Interface mutations in an antibody Fv directed at a methyltransferase domain-containing protein

The site on this methyltransferase domain-containing protein mixes aromatic rings with acidic side chains and exposed loop backbone. An antibody must cover the rings while leaving each polar group either a partner or access to water. All structures and outcomes described here come from computational prediction, and no affinity has been measured.

Target sequence: MNDSSQYFEALYHHNNDPWGYDLHWYEARKRQICLALLTQQHYSSVLEIGCSNGHLSVHLAKRADQLLCLDFSEHAVHWASKRLQNLKHVSVQHQKIPEYFPEQKFDLIVISEVAYYLSRTELHELIYQLKNSLTPQGEILCCHWRHAIQDFELDASQVHHHLKQSLLFTHYLSLNDPDFIIDIWTVNPSSLAKQQGLI

Starting Fv: VH: QVQLVQSGAEVKKPGASVKVSCKAFGYILFRSGIHWVRQAPGQGLEWVGWINFRFGATRYAQKFQGRVTMTRDTSISTAYMELSRLRSDDTAVYYCARSGEPEPTELYSWGQGTMVTVSS VL: DIQMTQSPSSVSASVGDRVTIACQASQYINKFLNWYQQRPGKAPQLLIYAADTLESGVPSRFSGSGSGTDFTLTINSLQPEDFATYYCQQGLELPLTFGGGTKLEIK

Predicted starting complex, target first:
Amino acid sequence: MNDSSQYFEALYHHNNDPWGYDLHWYEARKRQICLALLTQQHYSSVLEIGCSNGHLSVHLAKRADQLLCLDFSEHAVHWASKRLQNLKHVSVQHQKIPEYFPEQKFDLIVISEVAYYLSRTELHELIYQLKNSLTPQGEILCCHWRHAIQDFELDASQVHHHLKQSLLFTHYLSLNDPDFIIDIWTVNPSSLAKQQGLI
Amino acid sequence: QVQLVQSGAEVKKPGASVKVSCKAFGYILFRSGIHWVRQAPGQGLEWVGWINFRFGATRYAQKFQGRVTMTRDTSISTAYMELSRLRSDDTAVYYCARSGEPEPTELYSWGQGTMVTVSS
Amino acid sequence: DIQMTQSPSSVSASVGDRVTIACQASQYINKFLNWYQQRPGKAPQLLIYAADTLESGVPSRFSGSGSGTDFTLTINSLQPEDFATYYCQQGLELPLTFGGGTKLEIK
């Protein structure tokens, strides 16, 4: 076990992070906040849009019966696939949302750092797909960088504002960090405390 | 498209330092990086390092570790490479090159190059 | 680090010829192989990425192929503007590494 485990750990951490996601507490902190804000301890089916190198995916996998991870970067898919290769319930695919969208329904959809790459037309298509892709227990988490990104048609505030206006699900919470915004929508309008009989 | 414009040629003595600037027009994307690549006269291309523009995270080639510092100023869309304790074999053209979304290691836009000459 | 071996180091050819340049990686790099053209006194320019995908504006006489460790750049029907130095570069991981270059000269 030690030799195999150490070998796999070396492969996963051997300077294969060209985006620098492993170098900053900022990214680790943001992941921890996202994970803590997810309302359910466990989900049957999870879709992650924008999985990057799989850093959040390894944690989502612990709370999922099935996890589908998508990214439009071949490099991201390559490294995420290696990171997740020993997890039989996880699939990683090179796909461009919304040109591709899974036809199945999900209990959780996570959208991270993706939607501001979209045109307004593509964002409208994404919203249409989201409306039709949740189970009755469904939940959406969106997390985006708040600072201006020139050359994009949309910024994070516009994306999250449009989602708020167009998604017909309950807006469960919003977290506004100086550097990122997280919003969660749920199909079930009841708070977690109410669902668990604490109120 | 992004256009990269570098600072002008430099002549330095051994032991000095040089700081080359690389200004991006058309703004660097959220996940974009600036790579620095040098080319000694009549020689091939040699990767010096990389800086992530948003976070300032860096990676340096082993042979430059301890002598190179890469920084950026997001307010003026400018990256910098500083090389210290210069030697005559550091004489080269230094290029900045941009990578971006979705692929981080395709150098699709290059600056014009900055000649750094190290001579006694 | 991944070493890139490029051959030949130079080629003499005539306008209209077909030229093939080889690049070998010291270990598996999937399709993460890029080709650059560098004219004398100019910065390199991206020609091909992901082993076989032409960058925007690159003429169709250029093509790339390969995966894993062995890669090829082919120029069909050589034109006067194609006389330059060509470099391969692995883009799987940092540090980025380049082949030694192939200088294409007019015969």

The prefixes H: and L: mark the antibody's heavy and light chains, and target residues carry no prefix. Numbering is sequential along each chain. Each mutant is made from, and compared with, the parent, meaning the best design so far.

(1) H:R54V/H:P102Y replaces an arginine that pairs with Glu27 and lies against Trp145, and a proline resting on Phe72 and Ser73. Predicted binding is essentially unchanged. H:Val54 keeps Trp145 but loses the salt bridge, while H:Tyr102 reproduces the proline's contacts, including a backbone hydrogen bond to Ser73. The salt bridge appears dispensable in this setting.

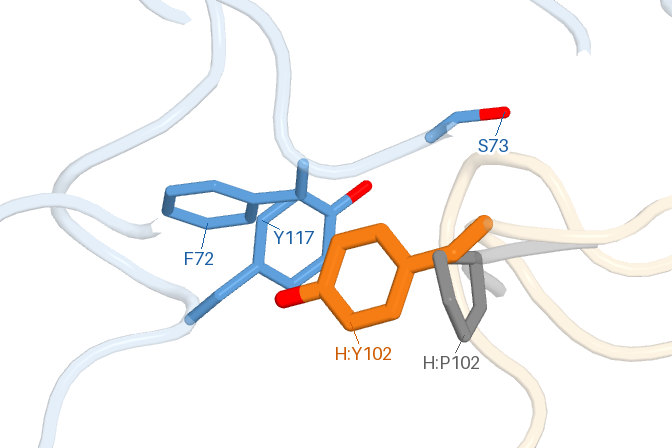
H:P102Y beside Phe72, Ser73 and Tyr117, with the old side chain gray, the new one orange and target residues blue. Here and below, any dashes link polar atoms that lie close in one sampled model; only those that persist from model to model count as bonds in the text.

(2) H:F30L/H:P104A alters two hydrophobic contacts: H:Phe30 with Tyr116, Trp145 and Ile149, and H:Pro104 with Pro18, Trp19 and His75. The mutant ranks far lower and cannot be placed reliably on the target. Smaller side chains may leave these patches underfilled, although the two effects cannot be separated.

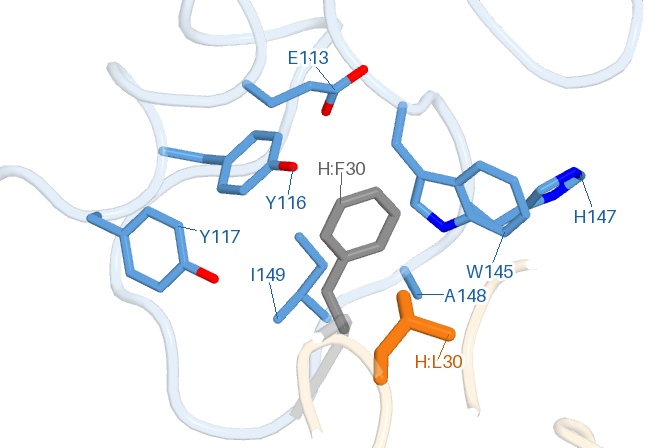
H:F30L among Tyr116, Trp145 and Ile149.

(3) In H:G100L/L:N30R/L:E55Q, only L:Asn30 starts with a consistent contact, a hydrogen bond to His78. The ranking hardly moves. L:Arg30 keeps that bond and pairs with Glu74, and in a shifted pose H:Arg31 reaches Glu113 and Tyr116. CDR-H3 loses contacts with Tyr117, Ser73 and His75, which may offset these gains.

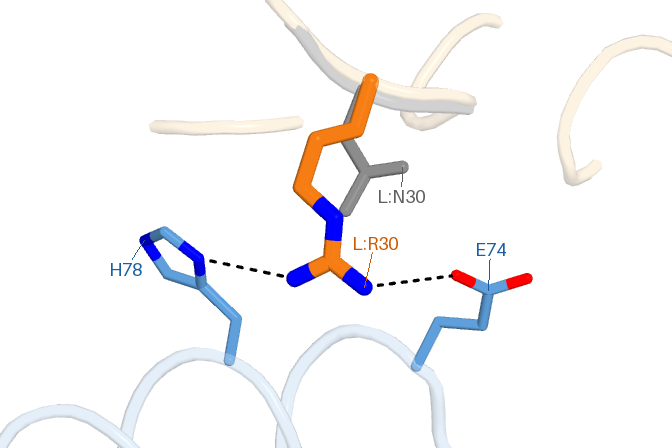
L:N30R near Glu74 and His78, with the parent overlaid on the new pose.

(4) H:F30V/H:R31W/H:R54W changes the phenylalanine on Tyr116, Trp145 and Ile149, the arginine contacting Trp19 and Tyr21, and the arginine paired with Glu27. Predicted binding is sharply reduced, and no dependable pose emerges. Shrinking H:Phe30 while exchanging two flexible cations for bulky rings plausibly spoils the match of both shape and charge.

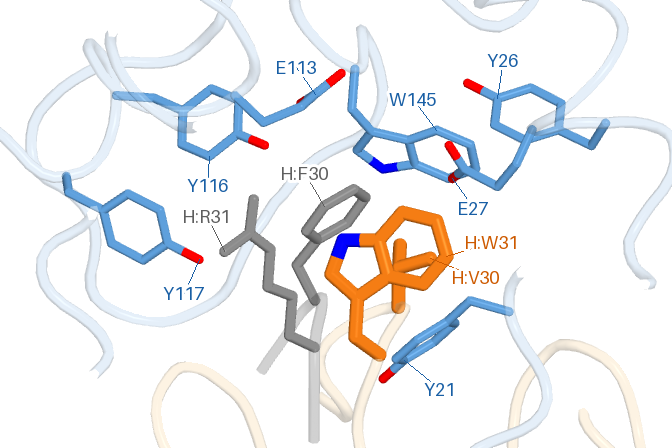
H:F30V/H:R31W with Tyr21, Glu113, Tyr116 and Trp145.

(5) H:R54F/H:P104Y puts aromatic rings in place of Glu27's partner and the proline on Pro18, Trp19 and His75. This is expected to reduce affinity greatly, and the binding geometry is unresolved. Mutant 2 also replaces H:Pro104, suggesting that its compact, rigid ring matters, though neither mutant isolates it.

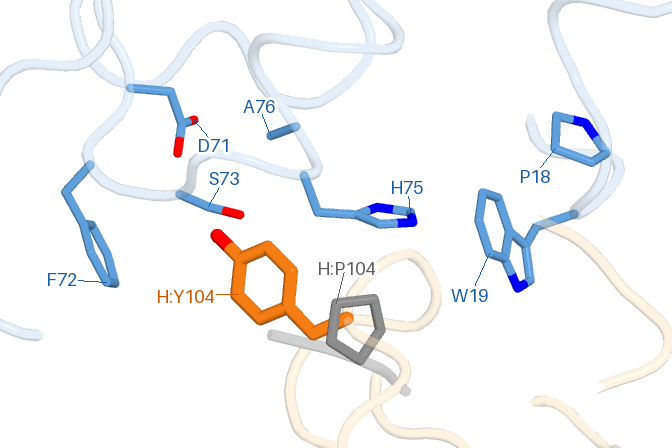
H:P104Y with Pro18, Trp19 and His75.

(6) H:F55Q/H:E101L replaces a ring lying on His24 and Tyr26 and a glutamate against Tyr117. The mutant ranks level with the parent. H:Gln55 retains His24 and hydrogen-bonds to Glu27, while H:Leu101 touches Tyr117 and Phe152. The new contacts may simply compensate for lost aromatic packing.

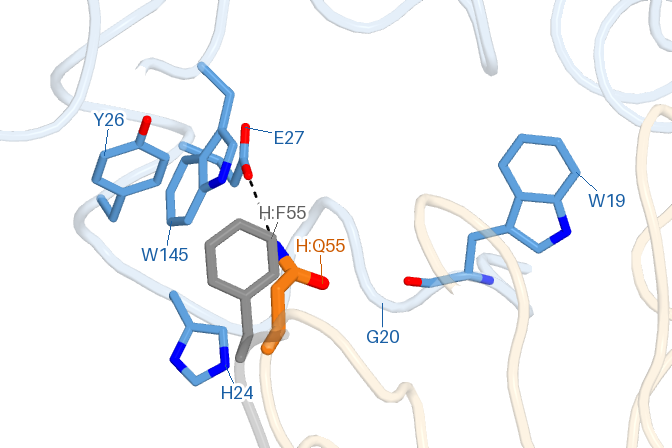
H:F55Q beside His24, Tyr26 and Glu27.

(7) H:L29V/H:R59F shortens a leucine resting on Phe152 and replaces an arginine that only grazes Asn15, Asp17 and Leu23. Little change in affinity is predicted. H:Phe59 settles against Tyr7, Ala10, Leu11 and His14, but H:Val29 scarcely reaches Phe152 and L:Leu92 leaves Trp79. Packing seems to be redistributed without net benefit.

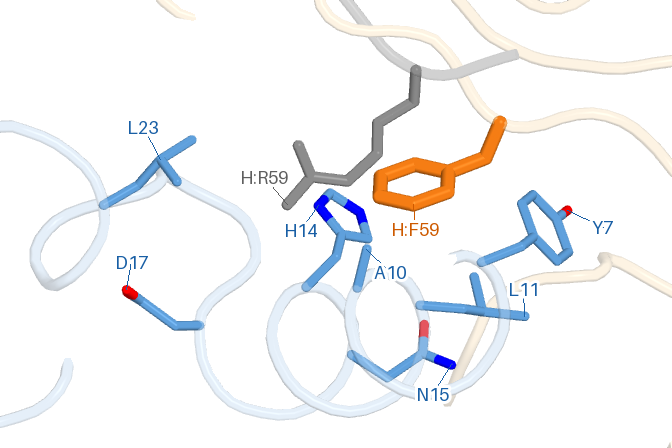
H:R59F with Tyr7, Ala10, Leu11 and His14.

(8) H:Y27Q/H:E103R changes a tyrosine on Gln150 and a glutamate hydrogen-bonded to Ser73 and the backbone of Glu74 and His75. Predicted binding stays about the same. Neither new side chain holds a contact, while H:Glu101 gains packing on Trp19. The lost hydrogen bonds may be worth little more than those the same groups make with water.

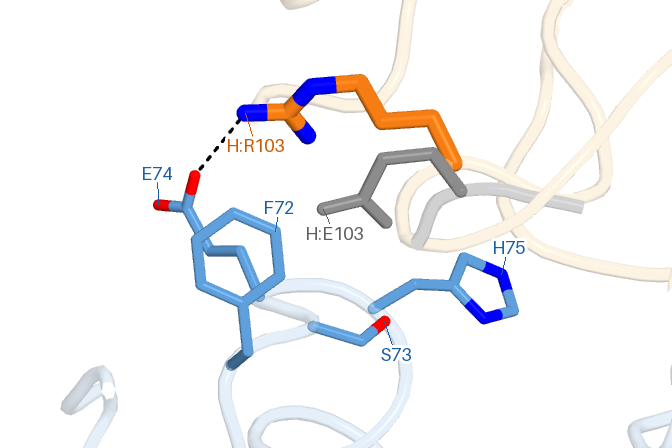
H:E103R near Ser73, Glu74 and His75.

(9) H:Y27H/H:N52Y replaces that tyrosine on Gln150 and an asparagine hydrogen-bonded to the Trp19 backbone. The rank is similar, so the starting design remains the parent. H:His27 hydrogen-bonds to Asp151, H:Tyr52 lies against Trp19, and H:Arg31 gains Glu113 and Tyr116. The contacts do not explain why these additions bring no advantage.

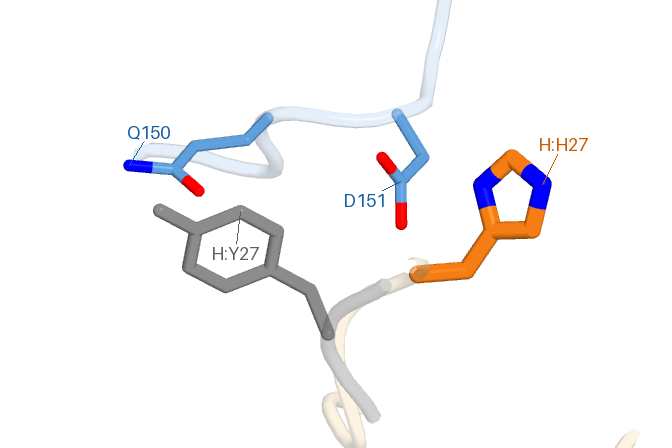
H:Y27H beside Gln150 and Asp151.

(10) H:G100L/L:N30D changes a glycine with no regular target contact and the asparagine bonded to His78. Predicted binding is improved, and this mutant becomes the parent. H:Leu100 holds no steady contact and L:Asp30 only brushes His78, but the pose shifts. H:Arg98 now pairs with Asp151, and Tyr21 meets H:Phe55 and the H:Glu101 backbone, while some packing on Tyr117, Ser73 and Trp79 is lost. The benefit is probably indirect, perhaps through a less flexible CDR-H3. H:G100L also occurs in the neutral mutant 3, so it cannot take sole credit.

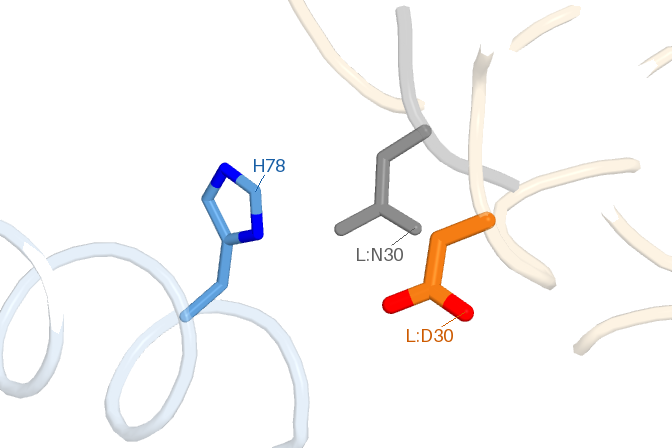
L:N30D beside His78.

(11) H:I28T/H:G33A/H:E103D alters an isoleucine whose backbone bonds to Gln150, a glycine without a stable contact, and the glutamate bonded to Ser73 and the Glu74 backbone. The mutant falls far below the parent in rank. With no trustworthy pose, the cause is unclear, though simultaneous changes to CDR-H1 and CDR-H3 may disturb how the loops sit.

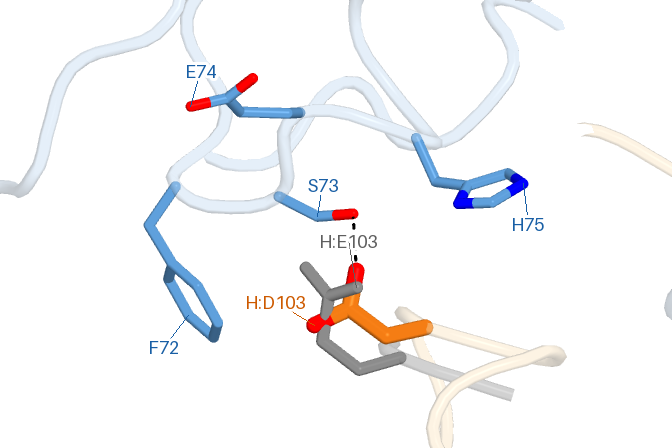
H:E103D with Ser73, Glu74 and His75.

(12) H:R54L/H:E101D replaces the arginine on Glu27 and Trp145 and shortens the glutamate on Tyr21. A large loss of affinity is expected, and the complex is not modelled with confidence. Both positions accept other substitutions in mutants 1 and 6, so the penalty may reflect these particular side chains or the new parent's pose.

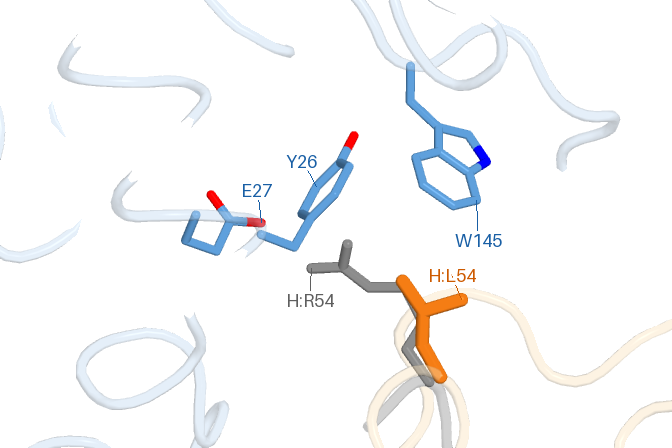
H:R54L near Tyr26, Glu27 and Trp145.

(13) H:F55Y/H:E103D/L:F32L changes the ring on Tyr21, His24, Tyr26 and Glu27, the glutamate bonded to Ser73 and Glu74, and the ring on Glu74, His75 and His78. The mutant ranks higher and becomes the parent. In a shifted pose, H:Tyr55 packs against His24 and hydrogen-bonds to Glu27, H:Asp103 rests on His75, and L:Leu32 keeps all three neighbours. H:Arg31 gains a hydrogen bond to Tyr117. Tyrosine may help by combining aromatic packing with a donor for the carboxylate, whereas phenylalanine and glutamine each offer only one of these. Its share is not isolated, but H:E103D, also present in mutant 11, is evidently acceptable in this combination.

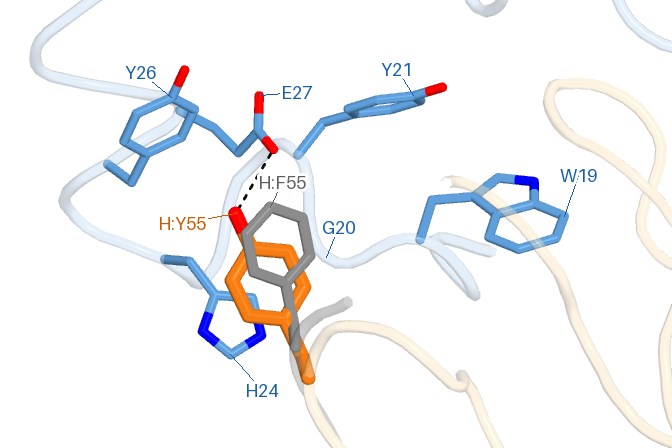
H:F55Y among Tyr21, His24, Tyr26 and Glu27.

(14) H:I28T/H:G33A/H:Y55F alters an isoleucine now on Ala148, a glycine grazing Trp19, and the tyrosine bonded to Glu27. Predicted binding is reduced. H:Ala33 packs against Trp19, but H:Thr28 makes only marginal contacts, and H:Phe55 touches Glu27 without bonding to it. H:Arg31 also loses its bond to Tyr117. These losses may outweigh the added packing.

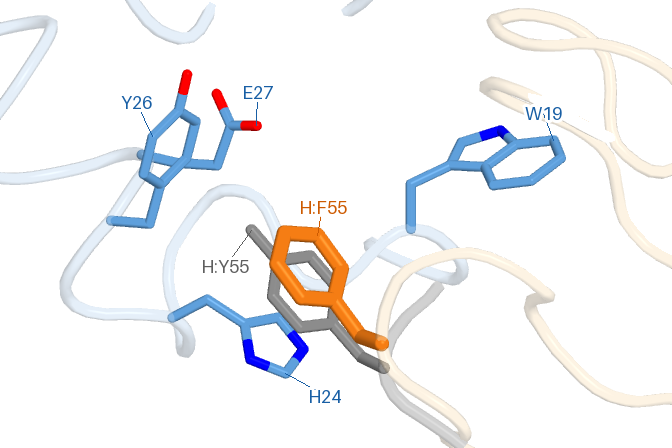
H:Y55F with Trp19, His24, Tyr26 and Glu27.

(15) H:I28T/H:Y55F/H:S99T changes the same partners of Ala148 and Glu27, plus a serine at the edge of Trp19. It ranks lower than the parent. H:Thr28 lies on Gln150, H:Phe55 lies on His24 and Tyr26, and H:Thr99 stays peripheral. A likely cause is the loss of hydrogen bonds, from position 55 to Glu27, from H:Tyr27 to Gln150, and from H:Arg31 to Tyr116 and Tyr117.

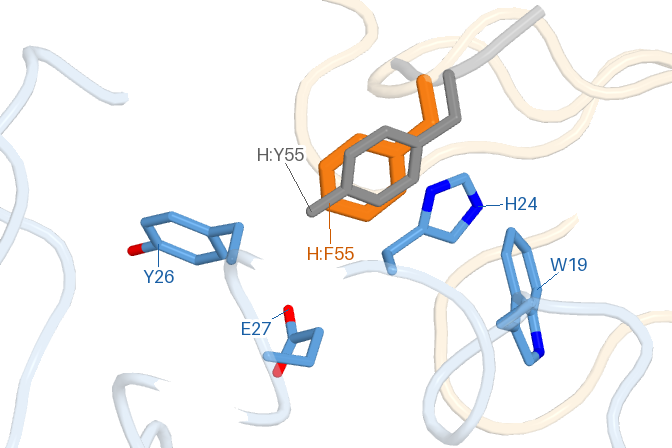
H:Y55F beside His24, Tyr26 and Glu27.

(16) H:Y55F/H:L100G/L:L32F reverts the tyrosine bonded to Glu27, a leucine lightly touching Trp19 and Tyr117, and the leucine on Glu74, His75 and His78. Predicted binding drops steeply, leaving no credible pose. Renewed loop flexibility may compound the loss of the hydroxyl. The two retained mutations, H:E103D/L:N30D, appear unable to sustain the gains alone.

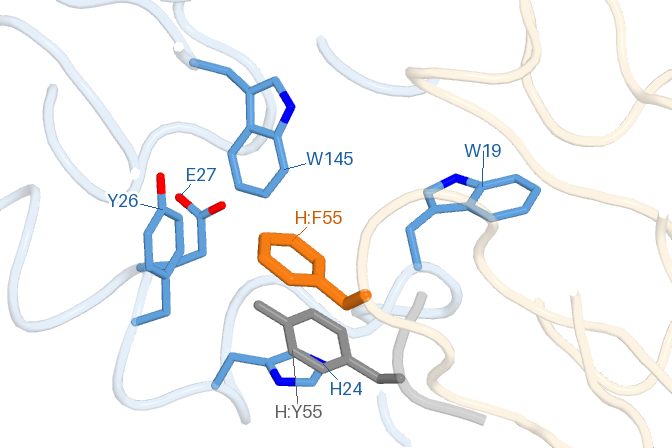
H:Y55F near His24, Glu27 and Trp145.

(17) H:N52P/H:Y55F replaces the asparagine now bonded to the Pro18 backbone and the tyrosine bonded to Glu27. The pair is expected to reduce affinity. H:Pro52 hardly reaches Pro18, although H:Phe55 spreads over His24, Tyr26, Glu27 and Trp145, and H:Gly56 gains a backbone bond to Trp19. These contacts apparently do not make up for two missing side-chain donors and the lost bond between H:Arg31 and Tyr117.

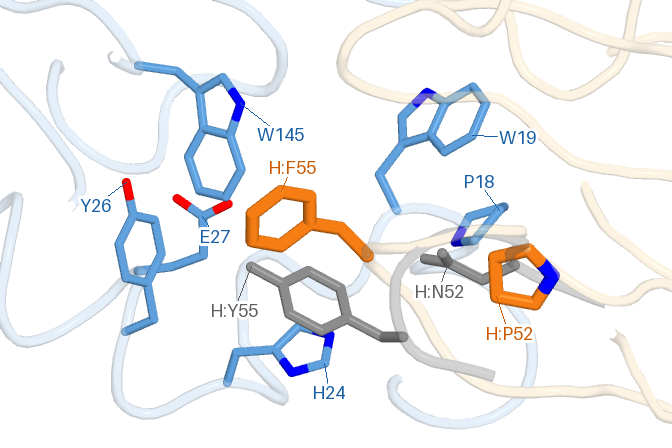
H:N52P/H:Y55F near Pro18, Trp19 and Glu27, with the parent overlaid on the new pose.

The best design is mutant 13, which carries H:F55Y/H:G100L/H:E103D/L:N30D/L:F32L. It ranks far above the starting Fv, and its interface is predicted with moderate confidence.

Final Fv: VH: QVQLVQSGAEVKKPGASVKVSCKAFGYILFRSGIHWVRQAPGQGLEWVGWINFRYGATRYAQKFQGRVTMTRDTSISTAYMELSRLRSDDTAVYYCARSLEPDPTELYSWGQGTMVTVSS VL: DIQMTQSPSSVSASVGDRVTIACQASQYIDKLLNWYQQRPGKAPQLLIYAADTLESGVPSRFSGSGSGTDFTLTINSLQPEDFATYYCQQGLELPLTFGGGTKLEIK

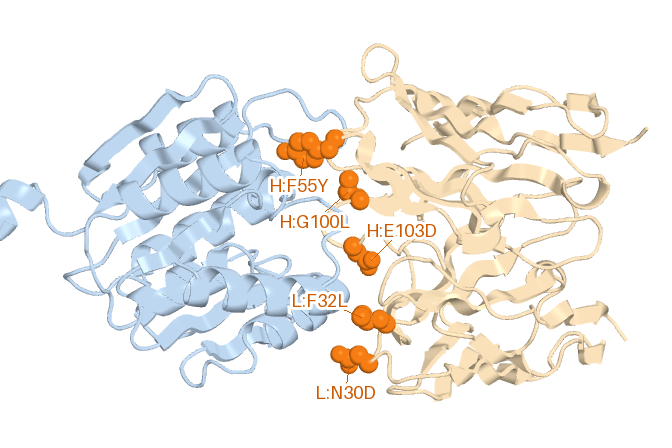
The final complex, with the target pale blue, the antibody pale orange and side chains that differ from the start as orange spheres.

For this target, the predictions favor close hydrophobic packing combined with partners for the acidic residues. H:Phe30 covers Trp145 and Ile149, while H:Trp50 and H:Pro104 cover Pro18 and Trp19. L:Leu32 and L:Leu92 lie along the helix from Glu74 to Trp79, where L:Asp30 hydrogen-bonds to His78. H:Arg31, H:Arg54, H:Arg98 and L:Lys31 pair with Glu113, Glu27, Asp151 and Glu74, respectively. The preferred combination also has a ring that can donate a hydrogen bond to Glu27, H:Tyr55, and has H:Leu100 in place of glycine, possibly to shape the loop.

The predictions argue against shrinking H:Phe30, replacing H:Pro104 or removing the H:Tyr55 hydroxyl. Every mutant that does so ranks lower, although each carries other mutations too. Heavy-chain positions 27, 29, 59 and 102 appear more permissive in the starting design, and additional contacts alone do not ensure better predicted binding.